Side-chain replacements in a minibinder against a ParB C-terminal domain-containing protein

The starting design is a helical minibinder of 83 residues, modelled against a loop and neighbouring helices of the centromere-binding protein ParB C-terminal domain-containing protein from Actinomycetes. All structures and binding outcomes here are computer predictions, not measurements.

Target sequence: MTGHTPPQDVQHAAQRALSWIDEGKAGKGFTDTGRNRAKELAEGAEVPLEHIHKMRQYFARHTVDRDAEGFHHGENGYPTPGRVAWDAWGGDPGETWANREKFDDAD

Starting design: SLREEFDKLLREYFGEAGLEFVRKLFEEYKDIVKLPPEEREEEEKKLFKKFKEEFKEKYGDDYEEIDLDKALKELSEVYILIN

A model of the two together, with the target as the first chain:
């Protein structure tokens, strides 16, 4: 099992999500499992290829969350639970990282 | 309104991404609330079990941070008040 270190901007997105979770801004029903997953990214823990593929799927399936008011900084209600979750998965930098061609192989 | 409250609760649990899939569950749930009370509980259990399996298949670990049983319970309680 080969792990991959998330870039610093991915780690920073996850750190921002953890701060929001601590402030009570996560969605209803948010669990310790989601918090722990964000913590691993925030600490720069190595990520197996299998999880990088899950990140791709997450970002593809959740793109529509970007359309809700409060997803983007400066909007009323920022951050939405959808934004907190997006950043917990690595945020926009995580989407860019997970979609790099070097991760296209099914290993 | 109760419909607005239902939609808000849906979005708080599932965001926009899960909205249509969960709405589809409640279209099926519509028929269950019409059943006699003695049949309703068993049919609800079957429906929610099937939904949870289909939900996991579609979304994988996307919503692992959400207590799905709690979400379905809260949504169904609001849904019943609408009907």
């Amino acid at each position: 099992m080969t792990g991959h270190t998330p870039p610093q901007d991915v780690q920073h997105a996850a750190q921002r999500a953890l701060s929001w979770i601590d402030e009570g801004k996560a969605g209803k029903g948010f669990t310790d499992t989601g918090r722990n997953r964000a913590k691993e990214l925030a600490e720069g823990a190595e990520v197996p290829l299998e999880h990088i593929h899950k990140m791709r799927q997450y970002f593809a399936r959740h793109t529509v969350d970007r359309d809700a008011e409060g997803f983007h900084h400066g909007e009323n209600g920022y951050p939405t639970p959808g934004r907190v979750a997006w950043d917990a998965w690595g945020g926009d930098p995580g989407e860019t990282w997970a979609n790099r061609e070097k991760f296209d192989d099914a290993d | 309104s109760l419909r607005e409250e239902f939609d808000k609760l849906l979005r708080e649990y599932f965001g926009e991404a899960g909205l249509e899939f969960v709405r589809k569950l409640f279209e099926e749930y519509k028929d269950i609330v019409k059943l006699p009370p003695e049949e309703r509980e068993e049919e609800e259990k079957k429906l929610f079990k099937k939904f949870k399996e289909e939900f996991k298949e579609k979304y994988g670990d996307d919503y692992e941070e959400i207590d799905l049983d709690k979400a379905l319970k809260e949504l169904s309680e609001v849904y019943i008040l609408i009907n």

The binder's acidic fourth helix forms salt bridges with target Arg37, Lys54 and Arg61, while binder Glu65 and Asp67 pair with the backbone of the target loop. Binder Leu9, Tyr13 and Glu74 surround target Lys28, and the binder's second helix begins beside target His62 and Asp65. Each mutant is made from, and compared with, the best design so far, called the template.

1. The mutant with glutamine in place of binder Ala17 is predicted to bind the target far worse. In the template, this second-helix alanine rests against target His62 and hydrogen-bonds through its backbone to target Asp65. The mutant cannot be placed reliably on the target, so crowding by the longer side chain is only a possible cause. Alanine stays.

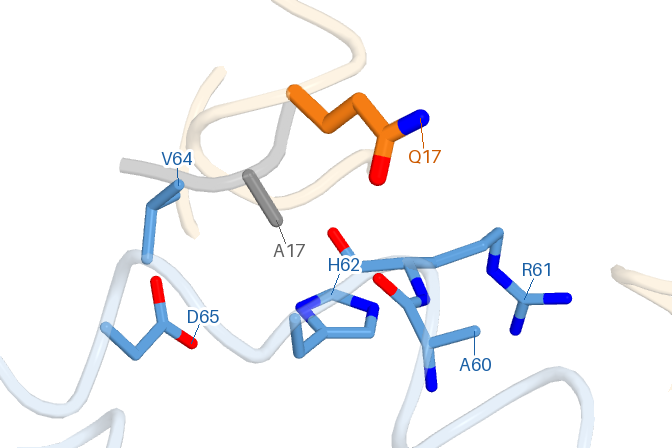
Glutamine in place of binder Ala17, with the old side chain in gray, the new one in orange, and target residues including His62 and Asp65 in blue. Throughout, dashed lines are the polar contacts of just the one model drawn; only those that persist from model to model count as bonds in the text.

2. Aspartate in place of binder Glu12, with proline in place of Gly60, is expected to make the binder more potent. Glu12, in the first helix, only grazes the target, whereas Asp12 lies against target Lys28 and pairs with its backbone. Pro60 makes no lasting contact but may stiffen the start of the fourth helix. Among other shifts, binder Asp61 and Glu65 reach target Trp89, and binder Tyr63 leaves target His62. Neither replacement can be credited alone, and both enter the template.

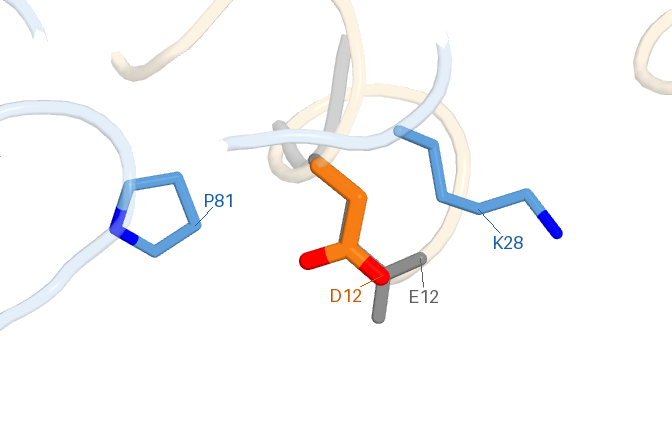
Aspartate in place of binder Glu12, with target Lys28 and Pro81.

3. When alanine is introduced in place of binder Glu65, the modelled complex is far weaker. The backbone hydrogen bonds to target Thr31 survive, but the packing against target Phe30 and the hydrogen bond to target Trp89 disappear. Binder Asp61 also loses its salt bridge to target Lys54. The glutamate's length and carboxylate appear to supply what the backbone cannot, and it is retained.

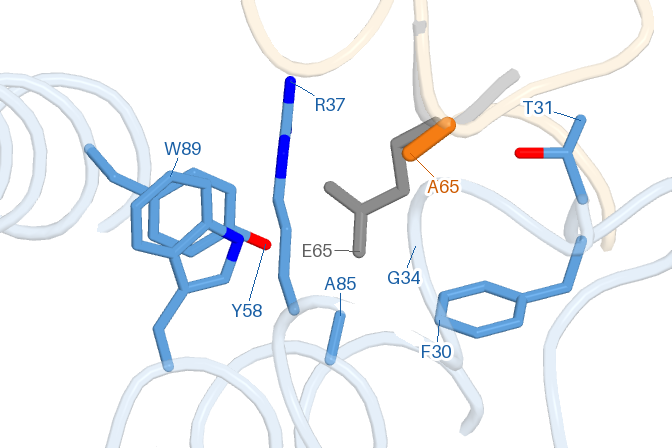
Alanine in place of binder Glu65, with target residues including Phe30, Thr31 and Trp89.

4. The mutant with lysine in place of binder Glu64 and histidine in place of Ile66 is computed to bind far worse. Glu64 forms a salt bridge with target Arg37, while Ile66 only brushes the target loop. Lysine would plausibly repel that arginine, but no dependable bound structure emerges and the two effects cannot be separated. Neither replacement is kept.

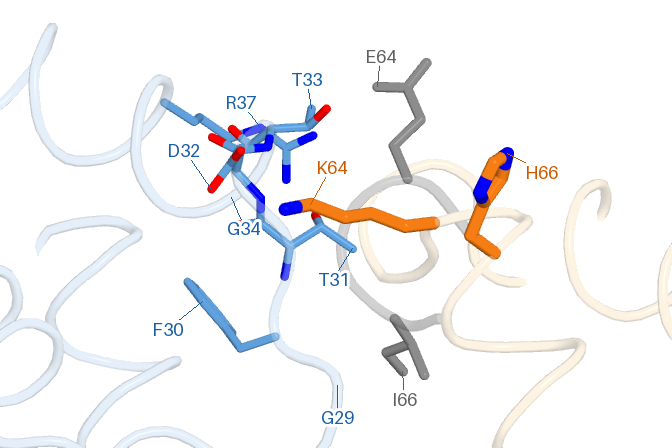
Lysine and histidine in place of binder Glu64 and Ile66, overlaid on the template's pose near target Gly29, Thr31 and Arg37.

5. Leucine in place of binder Gly18, with methionine in place of Leu72, is predicted to render the binder more potent. Gly18 has no steady partner, but Leu18 reaches from the second helix to target His62. Position 72, in the fifth helix, has no stable target contact with either residue. Nonpolar packing against the histidine ring is a reasonable explanation, although leucine is not tested alone. Both replacements are carried forward.

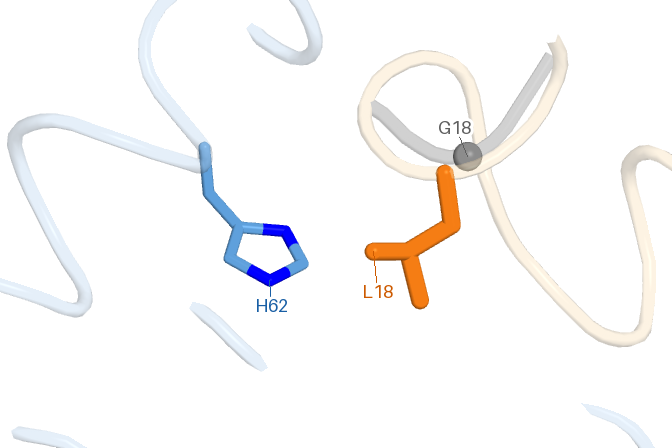
Leucine in place of binder Gly18, with target His62.

6. When phenylalanine is introduced in place of binder Tyr59, the computed complex is about as tight. Either ring leans from a binder loop onto target Arg61, suggesting that the hydroxyl adds little. The template keeps tyrosine.

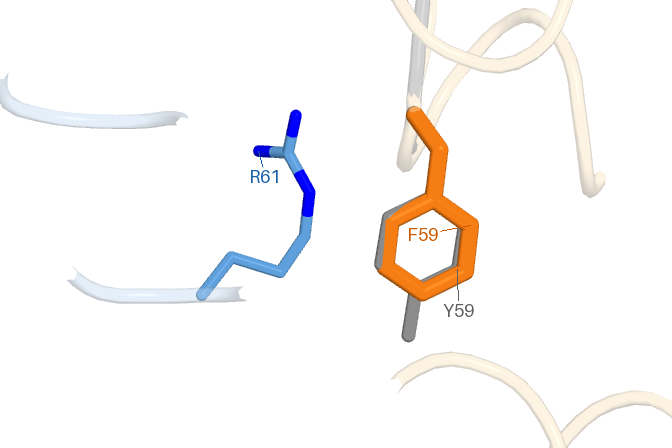
Phenylalanine in place of binder Tyr59, with target Arg61.

7. The mutant with alanine in place of binder Leu9 is predicted to bind about as well. Shortening this first-helix side chain removes its contact with target Lys28, which therefore seems dispensable. The template is unchanged.

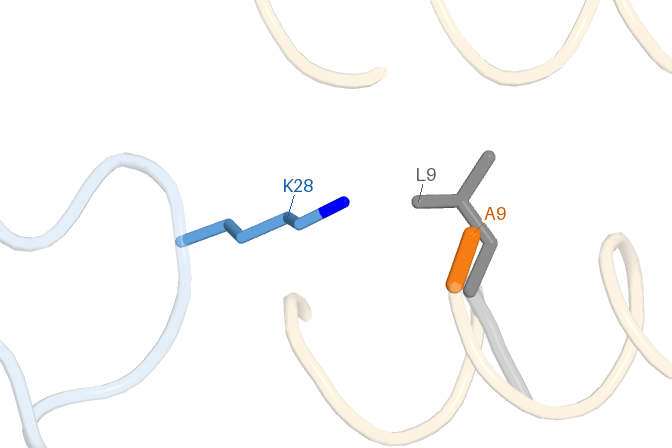
Alanine in place of binder Leu9, with target Lys28.

8. Serine in place of binder Gly15 is expected to render the binder more potent. The glycine, in the loop before the second helix, scarcely reaches target Asp65, whereas serine hydrogen-bonds to both that residue and target His62. A small hydroxyl that can donate and accept hydrogen bonds seems well suited to this polar pair, apparently outweighing losses elsewhere, such as the contact of binder Glu16 with target Ala68. This mutant becomes the template.

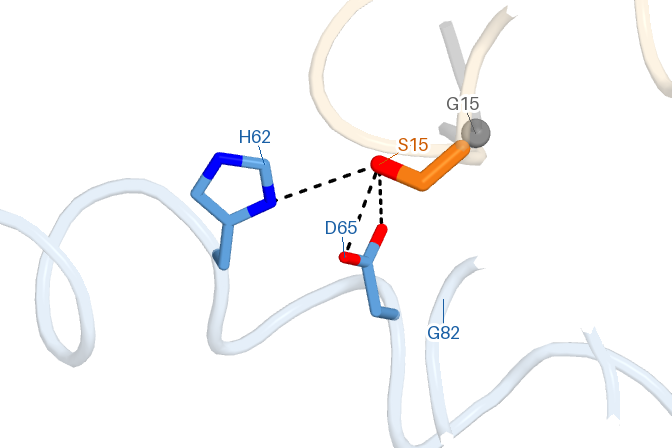
Serine in place of binder Gly15, with target His62, Asp65 and Gly82.

9. When glutamates are introduced in place of binder Asp12 and Asp61, the predicted affinity is essentially no different. Glu12 preserves the contacts with target Lys28, so the backbone pairing there does not require aspartate. Glu61 keeps the salt bridge to target Arg61 and the contact with target Trp89, but touches target Lys54 without the former salt bridge. Both aspartates remain in the template.

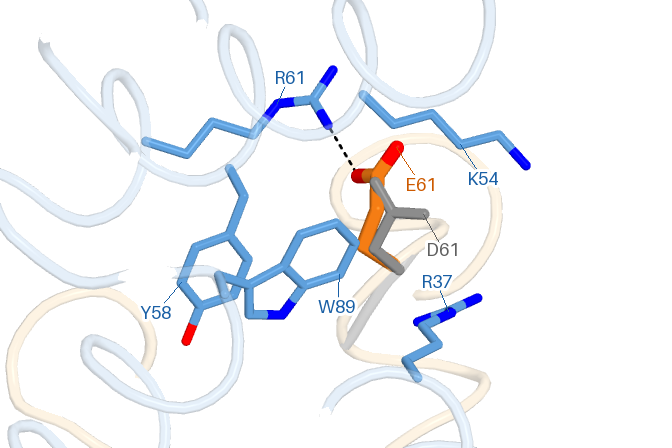
Glutamate in place of binder Asp61, with target residues including Lys54, Arg61 and Trp89.

10. The mutant with tyrosine in place of binder Asp12 and glutamate in place of Pro60 is modelled to bind worse. Tyr12 holds the backbone bond to target Lys28 but no longer packs against it. Pro60 rests on target Arg61 in the current template, whereas Glu60 merely skims target Lys54. Binder Asp62 gains a salt bridge to target Arg61 and loses its packing against target His62. Either replacement could be responsible, and both are dropped.

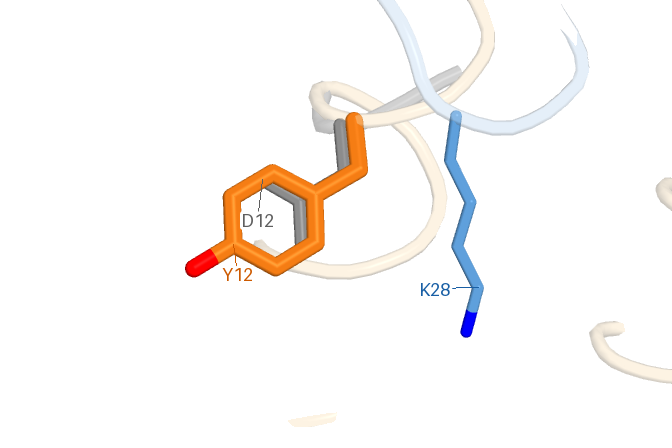
Tyrosine in place of binder Asp12, with target Lys28.

11. Glutamate in place of binder Asp12, with lysine in place of Val78, is expected to leave the binder about equally potent. Glu12 retains the backbone bond to target Lys28, and neither residue at position 78 engages the target steadily. Binder positions 12, 62 and 65 lose packing against target Lys28, His62 and Phe30, respectively, so the contacts do not explain the even result. The template stands.

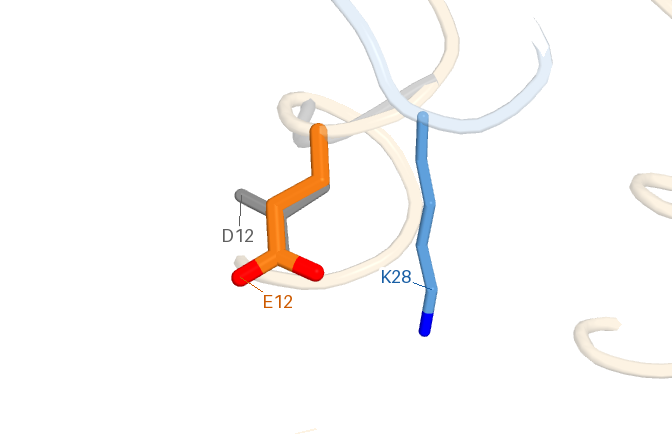
Glutamate in place of binder Asp12, with target Lys28.

12. When arginine is introduced in place of binder Tyr13, the predicted complex is far weaker. Tyr13 lies against target Lys28 and Gly29, and the mutant has no trustworthy docked arrangement. The replacement may both remove a flat packing surface and bring a positive charge beside the lysine. Tyrosine is retained.

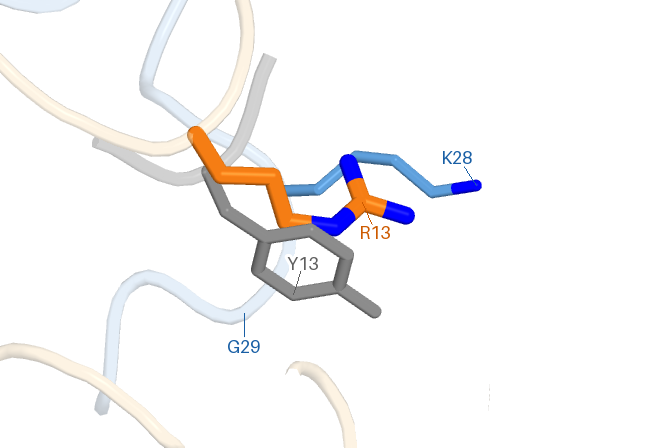
Arginine in place of binder Tyr13, overlaid on the template's pose beside target Lys28 and Gly29.

13. The mutant with aspartate in place of binder Glu65 and arginine in place of Asp67 is computed to bind far worse. In the template, Glu65 contacts target Phe30, Gly34 and Trp89 and forms a salt bridge with target Arg37, while Asp67 pairs with the backbone of target Gly29. A shorter acid may not span these partners, and arginine may suit the basic surroundings poorly. The mutant's placement is too uncertain to check either idea, and it is set aside.

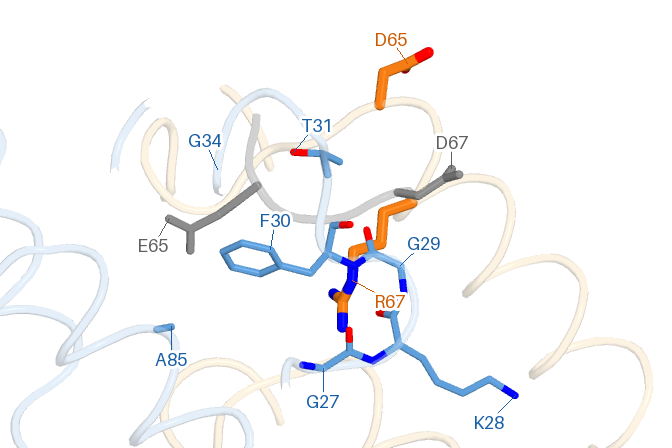
Aspartate and arginine in place of binder Glu65 and Asp67, overlaid on the template's pose near target Gly29, Phe30 and Thr31.

14. Glutamate in place of binder Ala17, with aspartate in place of Leu18, is predicted to render the binder less potent. Glu17 adds contacts with target Arg61 and Val64, but Asp18 hardly reaches target His62, and binder Asp62 also stops packing there. Reduced cover of the histidine, or added negative charge near target Asp65, may outweigh the gains. Neither replacement is adopted.

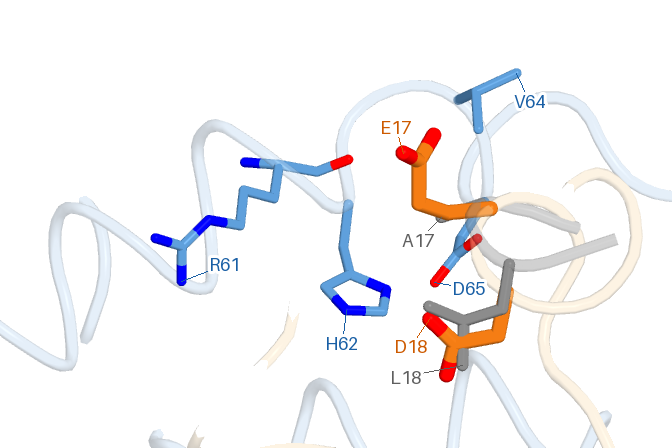
Glutamate and aspartate in place of binder Ala17 and Leu18, with target Arg61, His62, Val64 and Asp65.

15. When glycine is introduced in place of binder Asp67, the modelled complex is weaker. The backbone bond to target Gly29 persists, but neither position 67 nor binder Tyr13 still packs against that residue. Glycine may loosen this binder loop as well as reduce its contact surface. Aspartate stays.

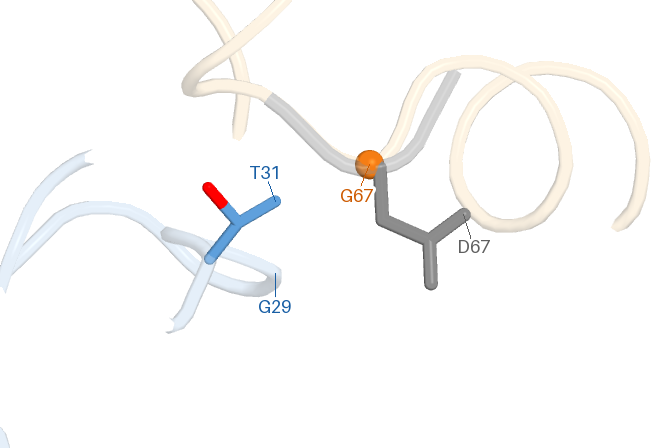
Glycine in place of binder Asp67, with target Gly29 and Thr31.

16. The mutant with glutamate in place of binder Asp12 and alanine in place of Phe21 is predicted to bind about as well. Glu12 reproduces the aspartate's contacts with target Lys28, and position 21, in the second helix, has no lasting target contact before or after. The template is unchanged.

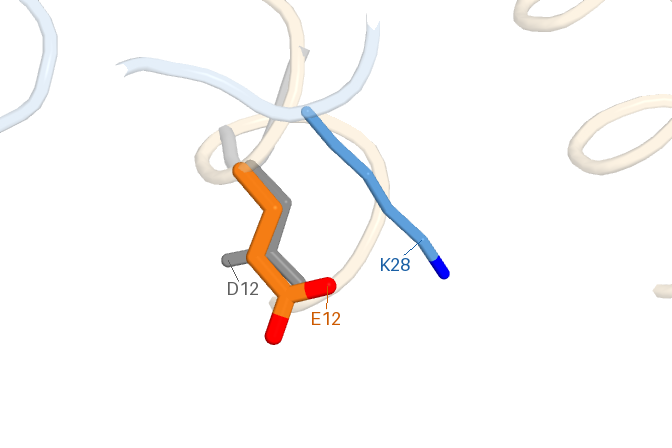
Glutamate in place of binder Asp12, shown beside target Lys28.

The best design overall is mutant 8, which carries Asp12, Ser15, Leu18, Pro60 and Met72. It has a confidently modelled interface and is predicted to bind far better than the starting design.

Final design: SLREEFDKLLRDYFSEALLEFVRKLFEEYKDIVKLPPEEREEEEKKLFKKFKEEFKEKYPDDYEEIDLDKAMKELSEVYILIN

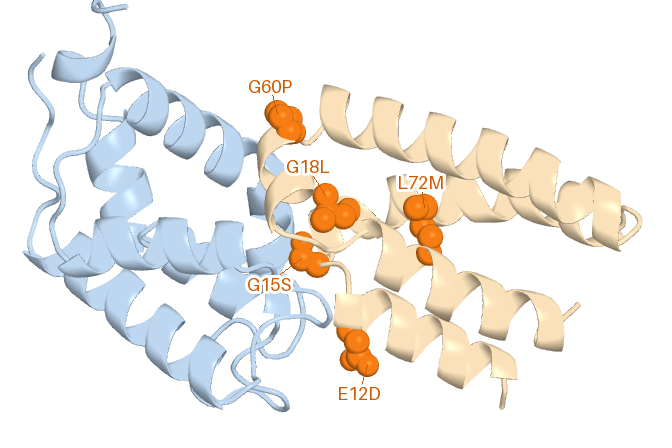
The whole final complex, with the target in pale blue, the binder in pale orange and the side chains that differ from the start as orange spheres.

Against this target, the predictions favor an acidic binder segment, with Asp61, Glu64 and Glu65 facing target Arg37, Lys54 and Arg61. Backbone pairing with the target loop appears insufficient alone, since glutamate is strongly preferred to alanine at binder position 65, and aspartate is preferred to glycine at 67. Beside target Lys28, the predictions favor an aromatic residue at binder position 13 and accept either acid at 12. Around target His62 and Asp65, they favor a small hydroxyl at binder position 15, a small side chain at 17 and probably a nonpolar one at 18. Binder Leu9 and the hydroxyl of Tyr59 seem to matter little, while the separate contributions of Pro60 and Met72 remain unresolved. The predictions argue against shortening Glu65, enlarging Ala17 or placing a positive charge at binder position 13 and, on the evidence of paired replacements only, at 64 or 67.